# Reading a tryptophan-centred site on a putative transposase

The residue to notice first is a tryptophan on a target helix, with phenylalanine, isoleucine and leucine close by and a generous supply of arginine and lysine around them. The target is a putative transposase from Pseudomonadota, and the binder is a 92-residue miniprotein.

Target sequence: MKLTTVGADIAKNVIQLHFSDAETGEIVNKPVKRAGFLEHFSNRSPSLIGMEACGGSQHWARKLIAMGHQVKSMPGKFVKAFVMGNKNDAADARAIWMAAQQPGRSVAVRTEIQQAVLGLHRMREQLVKFRTMQTSSLRGLLTEYGEVMGKGRAALDKAVPSVLARLVDRLPKILIDTLRDQWNGLTDLDKPIAEIKRRLRAWLREDKSCRAIAAVPGVGPLTATAAVATMSDVKTFRSGREFAAWIGLVPRQTGTGGKVQLLGIKLRPILSQSEHTKNRRKREAFI

Starting binder: DDDDEEEKLYLIAFAVLAHVFAYLAENGIDLDDFNADDDEPKEIKVNDNITFIYTGDEVYIVYKSEKQNLELEMSAKTFKRLFKRFYFFFFN

Modelled complex:
């Protein structure tokens, strides 16, 4: 039995729906209030609901799936190819409806757990960015008083005590005190950054895929937790073959057909360091 | 057995690639800002185990450890497509 396809253009206050009525074949293009969106689907047969992947779409996708519907979340670039005429809510909903009926790439719907893991990563990255900005700002300020130091937090921490001691009798006390306070504030940023990393590691410690990825030398729990959360349900174990398929390594095949997406990645074991150097120099010289 | 070794190799390849993506994203590195070619490729030592090499048209990722050495080779176009795929889900 064919599912009714619905295009849903999700906006702040109003969600525009476009669908063909399954019994009459009539095109319906109508707004629903955000508050009534789930109610519209609660007493209807299972539908295929297309939507554009955007801020907030994950929430609605999870709710609709829990109600028994199928959801196809699509990249905006894919949907944009189906927009015809002037851009408006009705045209956008129709474009989503058209795109949902086509074979094509969809965006995975993240579980609440996956969304939480990715949220922790975003919060940590925001704090790291802020700490880097503050380090650079303090370094730049001290340069204006003749201090030349290397880049980064370690160079700053080494320089600040002596620089402030030299400047204490030359500059207003309010400036010296404020510089010292800002420098000490970097340590206050260090703590939540490290704590988020610790929480991520503890949360996913029991995940087999996360442990396997984190065990690779040079790769740690931050990469492992992000990779697992990005790919699929955090609780699902994955094999090396599933990872290879995700990145497009060409598996060996015993039959015909192109079942695996080919991305053109070559994987070559290297027997030694000198073999790598020779191979690279040969390639460079060949040009 | 051979299947177990292949599974381990694929796992390492994926983990290394994911780490390079995370490194580039965290450090705000944009490959379009590099002026690289075969005569002067850009190399970034990501850590003691992982080196990223960009020639403008190709990407090489060299992984070295006590137990396993490998290289990933791909076009810059393929690398950028995979990076966008990873970055979209990781940072959006």

The tryptophan is the target's W246. Binder helices 1 and 2 both reach this greasy region, which includes the target's F243 and I247. Binder strand 4 pairs with the target strand running through K266 and R268, while other binder residues meet the loop at P217 and G218. Every structure and outcome here is computed; nothing has been measured at the bench. Each design is compared with the baseline, the best design so far, and its changes are carried forward only if it is predicted to be better.

## Helix 1 and the ends of helix 2

The first design is Y10N/I12L/E26Y/T78L. In the starting binder, Y10 lies against the target's G240, A244 and L267, and I12 touches V216. E26 forms a salt bridge with the target's R124, and T78 hydrogen-bonds to the backbone of L263. The combination is a poorer predicted binder, so the starting binder remains the baseline. N10 keeps only G240, L12 sits loosely near V216, Y26 swaps the salt bridge for a hydrogen bond to the target's H121, and L78 rests on G264. The loss of aromatic surface and of a charge pair may both matter, but the four changes cannot be separated.

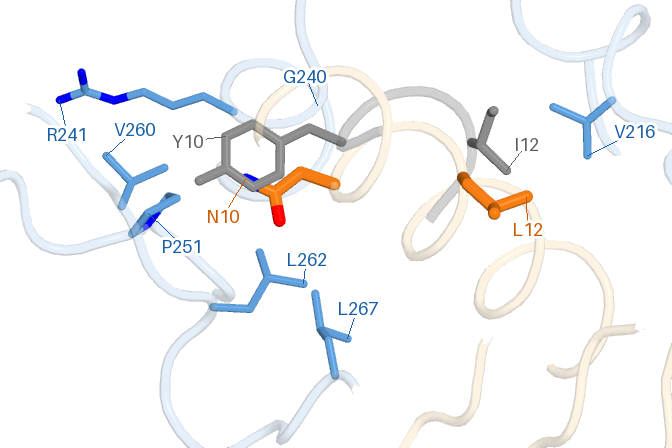
Y10N and I12L, with the old side chains in gray, the new ones in orange and target residues including V216, G240 and L267 in blue. Dashes in these pictures mark polar contacts in a single prediction; the description keeps to bonds found in a majority of the models.

The next design is E7D/A15L/A22F/F89L. E7 pairs with the target's R241, A15 touches V216 and V219, and A22 only comes near T223. F89 contacts T230 and bonds through its own backbone to R110. Predicted affinity increases, and all four changes enter the baseline. D7 keeps the salt bridge to R241, and L15 meets the target's I213. F22 reaches H121, L222, T223 and A226, while L89 touches T230 and W246. The added hydrophobic surface on helix 1 is a likely contributor, although no single change can claim the gain.

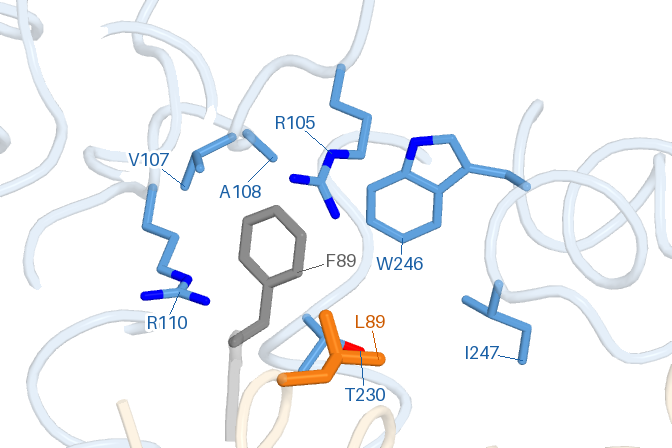
F89L near the target's T230, W246 and I247.

## The strands beside the target's basic helix

I53L concerns strand 2, where I53 makes only slight contact with the target's H276 and R283. The change is predicted to be neutral, and the baseline stands. L53 settles against R283, but leucine and isoleucine are so alike in size and polarity that little difference would be expected.

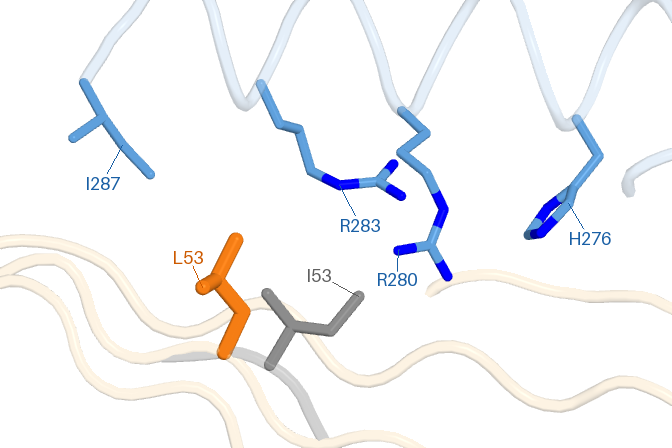
I53L beside the target's H276, R280, R283 and I287.

F14Y/A25Y/Y60E/V62L spans helix 1 and strand 3. F14 lies against the target's F243 and I247, A25 is close to E125 and V128, Y60 covers R283, and V62 is near I270 and H276. By the model, this design is about as likely to bind as the baseline, which is kept. Y14 holds the same two contacts, Y25 hydrogen-bonds to E125, E60 forms a salt bridge with R283, and L62 touches H276. Each new side chain finds a plausible partner, so the set may simply balance out; opposing effects could also be hidden within it.

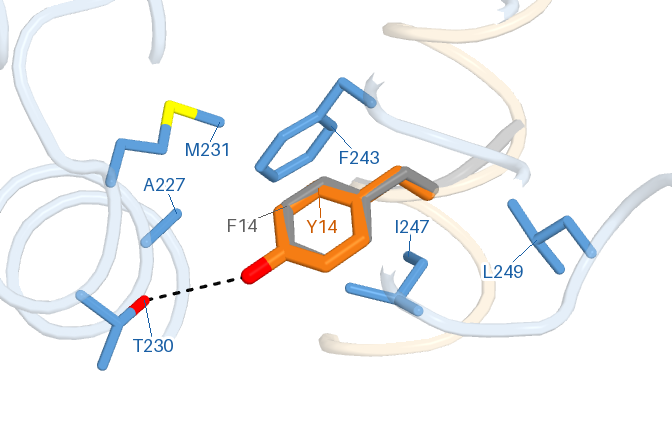
F14Y among the target's F243, I247, T230 and M231.

E73I is on strand 4. E73 pairs backbone to backbone with the target's K266 and also forms a salt bridge with R268. Swapping it for isoleucine leaves predicted affinity essentially level, and the baseline does not move. I73 retains the backbone pairing but gives up the salt bridge, which suggests that this particular charge contributes little overall in the model.

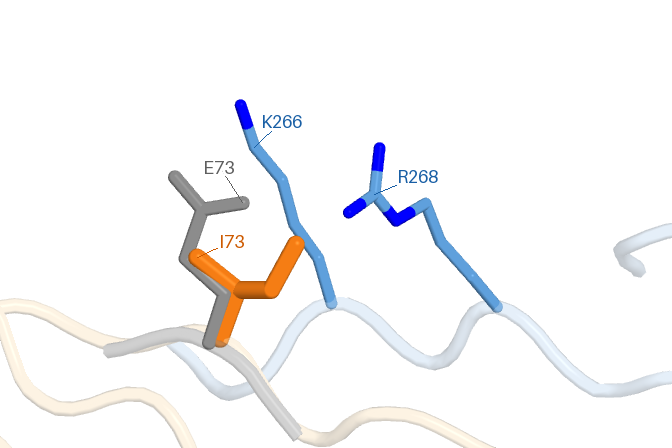
E73I beside the target's K266 and R268.

E26Q/N47R/I53M/E71A again joins helix 1 to the strands. E26 forms salt bridges with the target's R124 and R131, and N47 hydrogen-bonds to the backbone of G218. I53 has its slight contact with H276 and R283. E71 pairs with R268 through the backbone and forms salt bridges with R268 and R283. The design is expected to be a much weaker binder, and none of it is kept. Q26 still hydrogen-bonds to R124, R47 still reaches the G218 backbone, M53 touches nothing on the target, and A71 keeps only its backbone pairing and a contact with I270. Removing two acids that face arginines is a reasonable explanation, though the share of each is unknown.

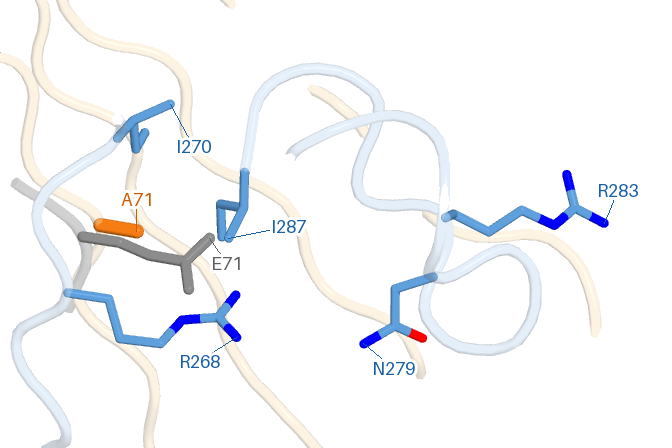
E71A near the target's R268, I270 and R283.

## The E125 side of helix 1

A25N is a single change. A25 lies near the target's E125 and V128 without engaging either firmly. N25 is predicted to be beneficial, and it joins the baseline. It hydrogen-bonds to E125, giving that acid a polar partner that alanine could not supply. Y25 made a hydrogen bond to the same residue in a design that came out level, so the bond alone may not be the whole story.

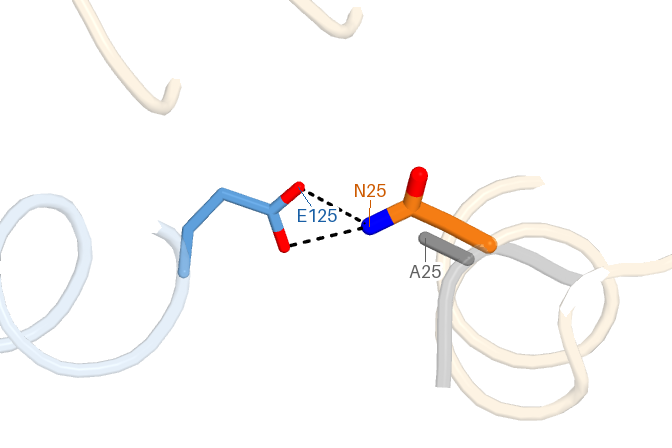
A25N beside the target's E125.

## Strand 4, the helix core and the glycine loop

L70F returns to strand 4, where L70 rests on the target's L267. It is predicted to be neutral, leaving the baseline unchanged. F70 still covers L267, so one hydrophobic contact seems to replace another.

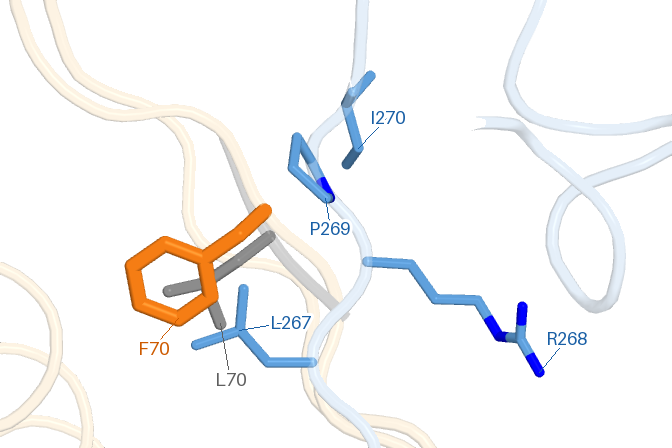
L70F near the target's L267, R268, P269 and I270.

L11S/N69M/L89T/F91R changes both helices and strand 4. L11 touches the target's I213 and F243, and N69 pairs with I270 through the backbone. L89 lies on T230 and W246, while F91 contacts H121 and E125. The model makes this design less likely to bind, and the baseline holds. S11 hydrogen-bonds to the backbone of F237 and G240 but loses I213. M69 keeps its pairing, T89 has little hold on W246, and R91 retains only a bond from its own backbone to R122. The likely common thread is lost hydrophobic surface, with no way to apportion it.

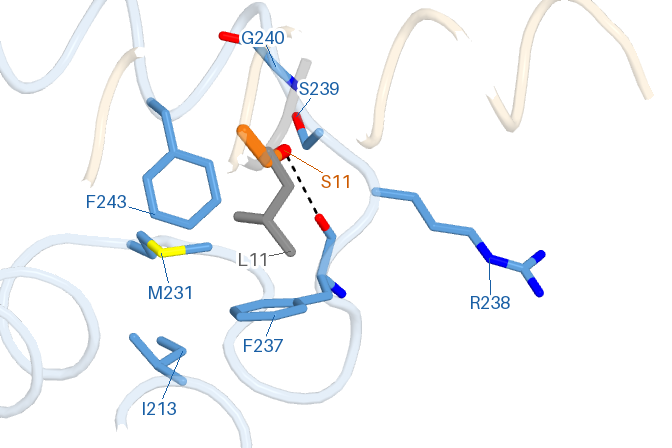
L11S near the target's I213, F237, G240 and F243.

N49Y alters the loop that meets the target's P217 and G218. N49 touches both and hydrogen-bonds to the G218 backbone. The new side chain makes no appreciable difference to predicted affinity, and N49 stays in the baseline. Y49 still touches both residues but lacks the hydrogen bond; its larger aromatic surface may compensate.

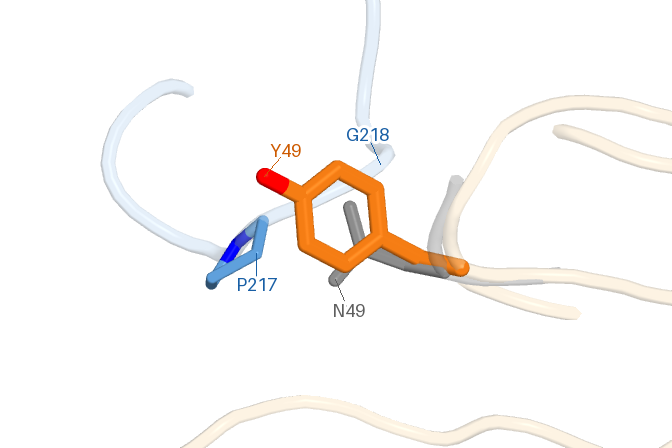
N49Y against the target's P217 and G218.

## From the end of helix 1 back to its core

N27E is at a position where N27 has no contact with the target. The design is predicted to bind about as well as the baseline, which is retained. E27 has no contact either, so a flat result is unsurprising.

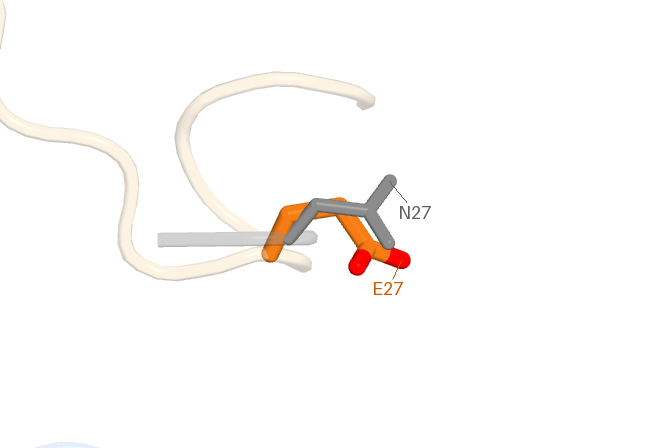
N27E, with no target residue close enough to be drawn.

L72F is another strand 4 change, at a leucine that touches the target's L267. Predicted affinity neither rises nor falls meaningfully, and L72 remains. F72 covers the same leucine, again exchanging one hydrophobic side chain for another.

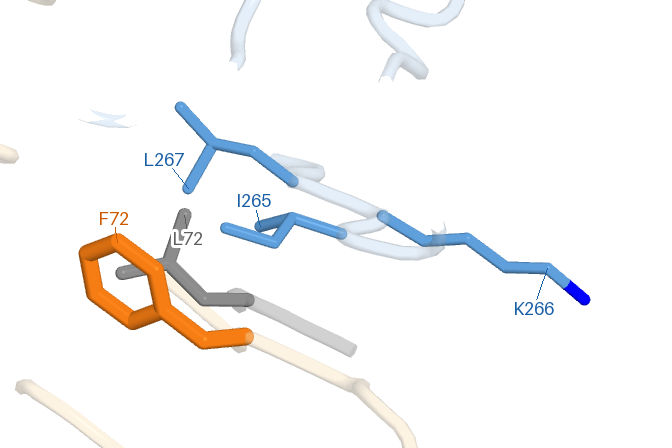
L72F near the target's I265, K266 and L267.

H19E replaces a helix 1 residue that hydrogen-bonds to the target's T223 and to the backbone of G218 and G220. The change is predicted to be neutral, and H19 is kept. E19 still bonds to T223 and the G220 backbone, and it touches G218 and V219. Either polar side chain appears able to serve here.

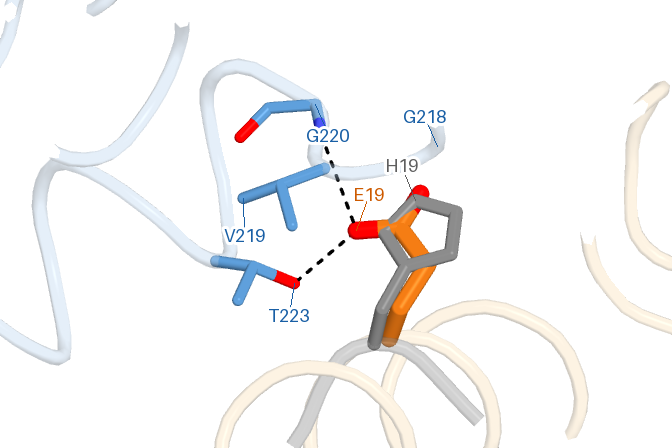
H19E beside the target's G218, V219, G220 and T223.

D7E/F22W/L72I/F90H touches several parts of the interface. D7 forms a salt bridge with the target's R241, and F22 contacts H121, L222, T223 and A226. L72 covers L267, and F90 lies on A226 and T230. This is a far poorer predicted binder than the baseline, which is unaffected. E7 hydrogen-bonds to S239 and to the backbone of G240 and R241, but its salt bridge is gone. W22 loses T223, while I72 and H90 keep their partners. With so many contacts surviving, they do not explain the size of the drop.

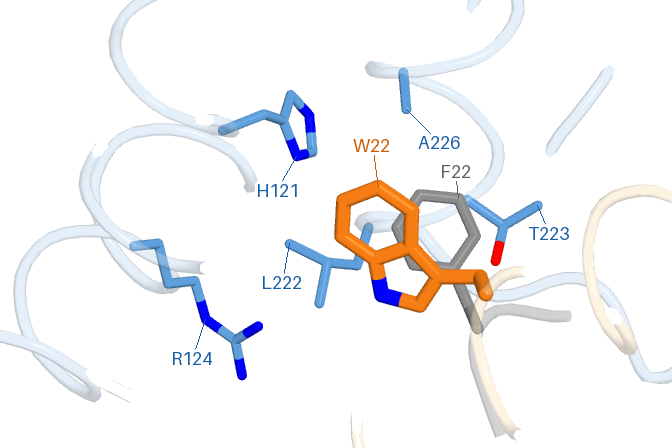
F22W among the target's H121, L222, T223 and A226.

## The strand edge and the W246 pocket

N47D/Y60A/N69D/F86H covers three strands and helix 2. N47 hydrogen-bonds to the backbone of the target's G218, and Y60 covers R283. N69 pairs with I270 through the backbone, and F86 lies on W246. Predicted affinity decreases sharply, and the baseline carries on without these changes. D47 is merely near G218, A60 touches nothing, D69 loses the backbone pairing, and H86 loses W246. Several contacts fail together, which plausibly accounts for the fall without identifying a main culprit.

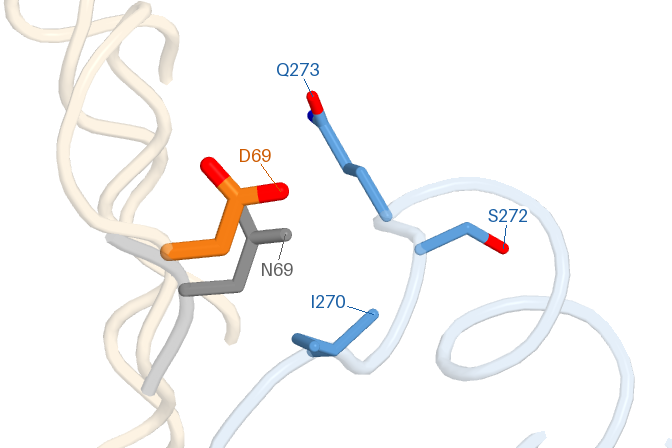
N69D near the target's I270, S272 and Q273.

F14I tests the helix 1 core alone. F14 contacts the target's F243, W246 and I247. The isoleucine version is expected to be a weaker binder, and F14 stays. I14 keeps F243 and I247 and gains A244 and L262, but it loses W246. The binder also shifts its position, and D3 and D7 lose their salt bridges with R241. The missing aromatic ring is a likely cause; tyrosine, which keeps a ring, appeared in a design that held level.

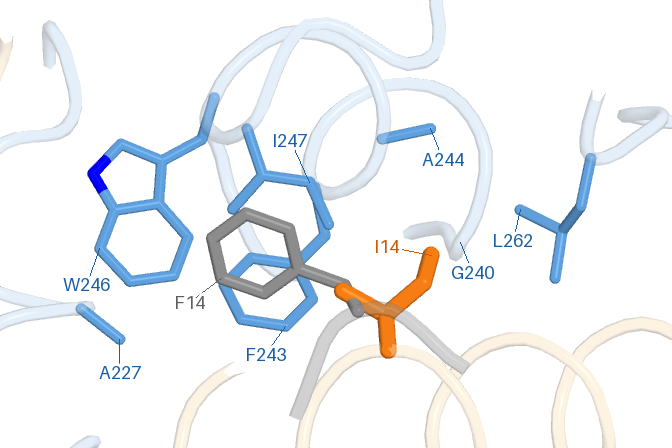
F14I among the target's F243, W246, I247 and L262.

D4E/E43L/E73R/F91Y combines changes in helix 1, strands 1 and 4, and helix 2. D4 touches nothing, E43 forms a salt bridge with the target's R280, E73 pairs with K266 and bridges to R268, and F91 contacts H121 and E125. The design is predicted to be neutral, so the baseline is not replaced. E4 and L43 have no target contact, and R73 keeps the backbone pairing despite sitting near the like-charged K266. Y91 holds H121 and E125 and adds a bond from its backbone to R122. That preserved aromatic contact may help offset the lost charge pairs.

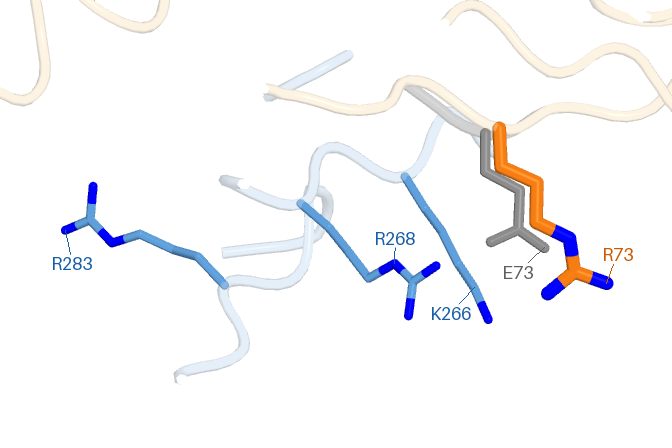
E73R near the target's K266, R268 and R283.

## The assembled interface

The best design overall is the baseline set by A25N, which carries E7D/A15L/A22F/F89L/A25N relative to the start. It is a better predicted binder than the starting design.

Final binder: DDDDEEDKLYLIAFLVLAHVFFYLNENGIDLDDFNADDDEPKEIKVNDNITFIYTGDEVYIVYKSEKQNLELEMSAKTFKRLFKRFYFLFFN

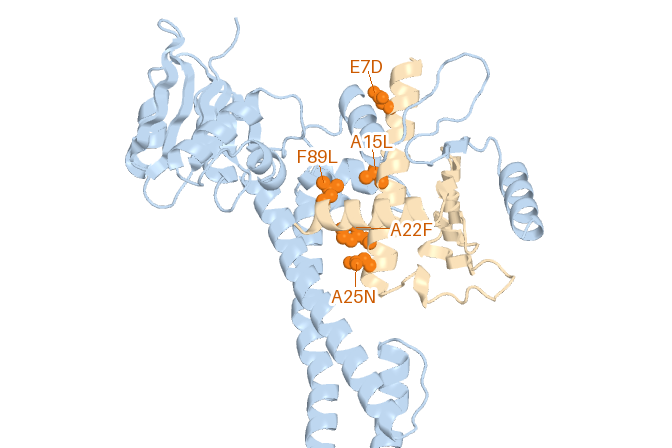
The whole final complex, with the target in pale blue, the binder in pale orange and the side chains that differ from the start as orange spheres.

## What this target wants from a binder

The predictions favor a hydrophobic centre facing the target's F243, W246 and I247. Position 14 has the clearest evidence: it favors an aromatic side chain, and isoleucine alone is unfavorable. Leucines at 11 and 89, and phenylalanines at 22 and 86, fit the same surface, though their support comes only from combined changes. Y10 likewise looks worth keeping, with the same doubt.

Around that centre, the target's arginines suit acidic partners. D7 faces R241, E26 faces R124, and E71 faces R268 and R283; designs that altered these acids did worse, but always alongside other changes. Not every acid is essential, since E73 tolerates isoleucine. At position 25, a small polar side chain beside the target's E125 is favored, and asparagine is the one change shown to help by itself.

Some positions are forgiving. Position 19 accepts histidine or glutamate, 49 accepts asparagine or tyrosine, and 70 and 72 accept leucine or phenylalanine against L267. Backbone pairing along strand 4 is worth preserving, although it did not rescue every design that kept it. The predictions advise against trimming the hydrophobic centre, and against stripping several acids or strand contacts at once.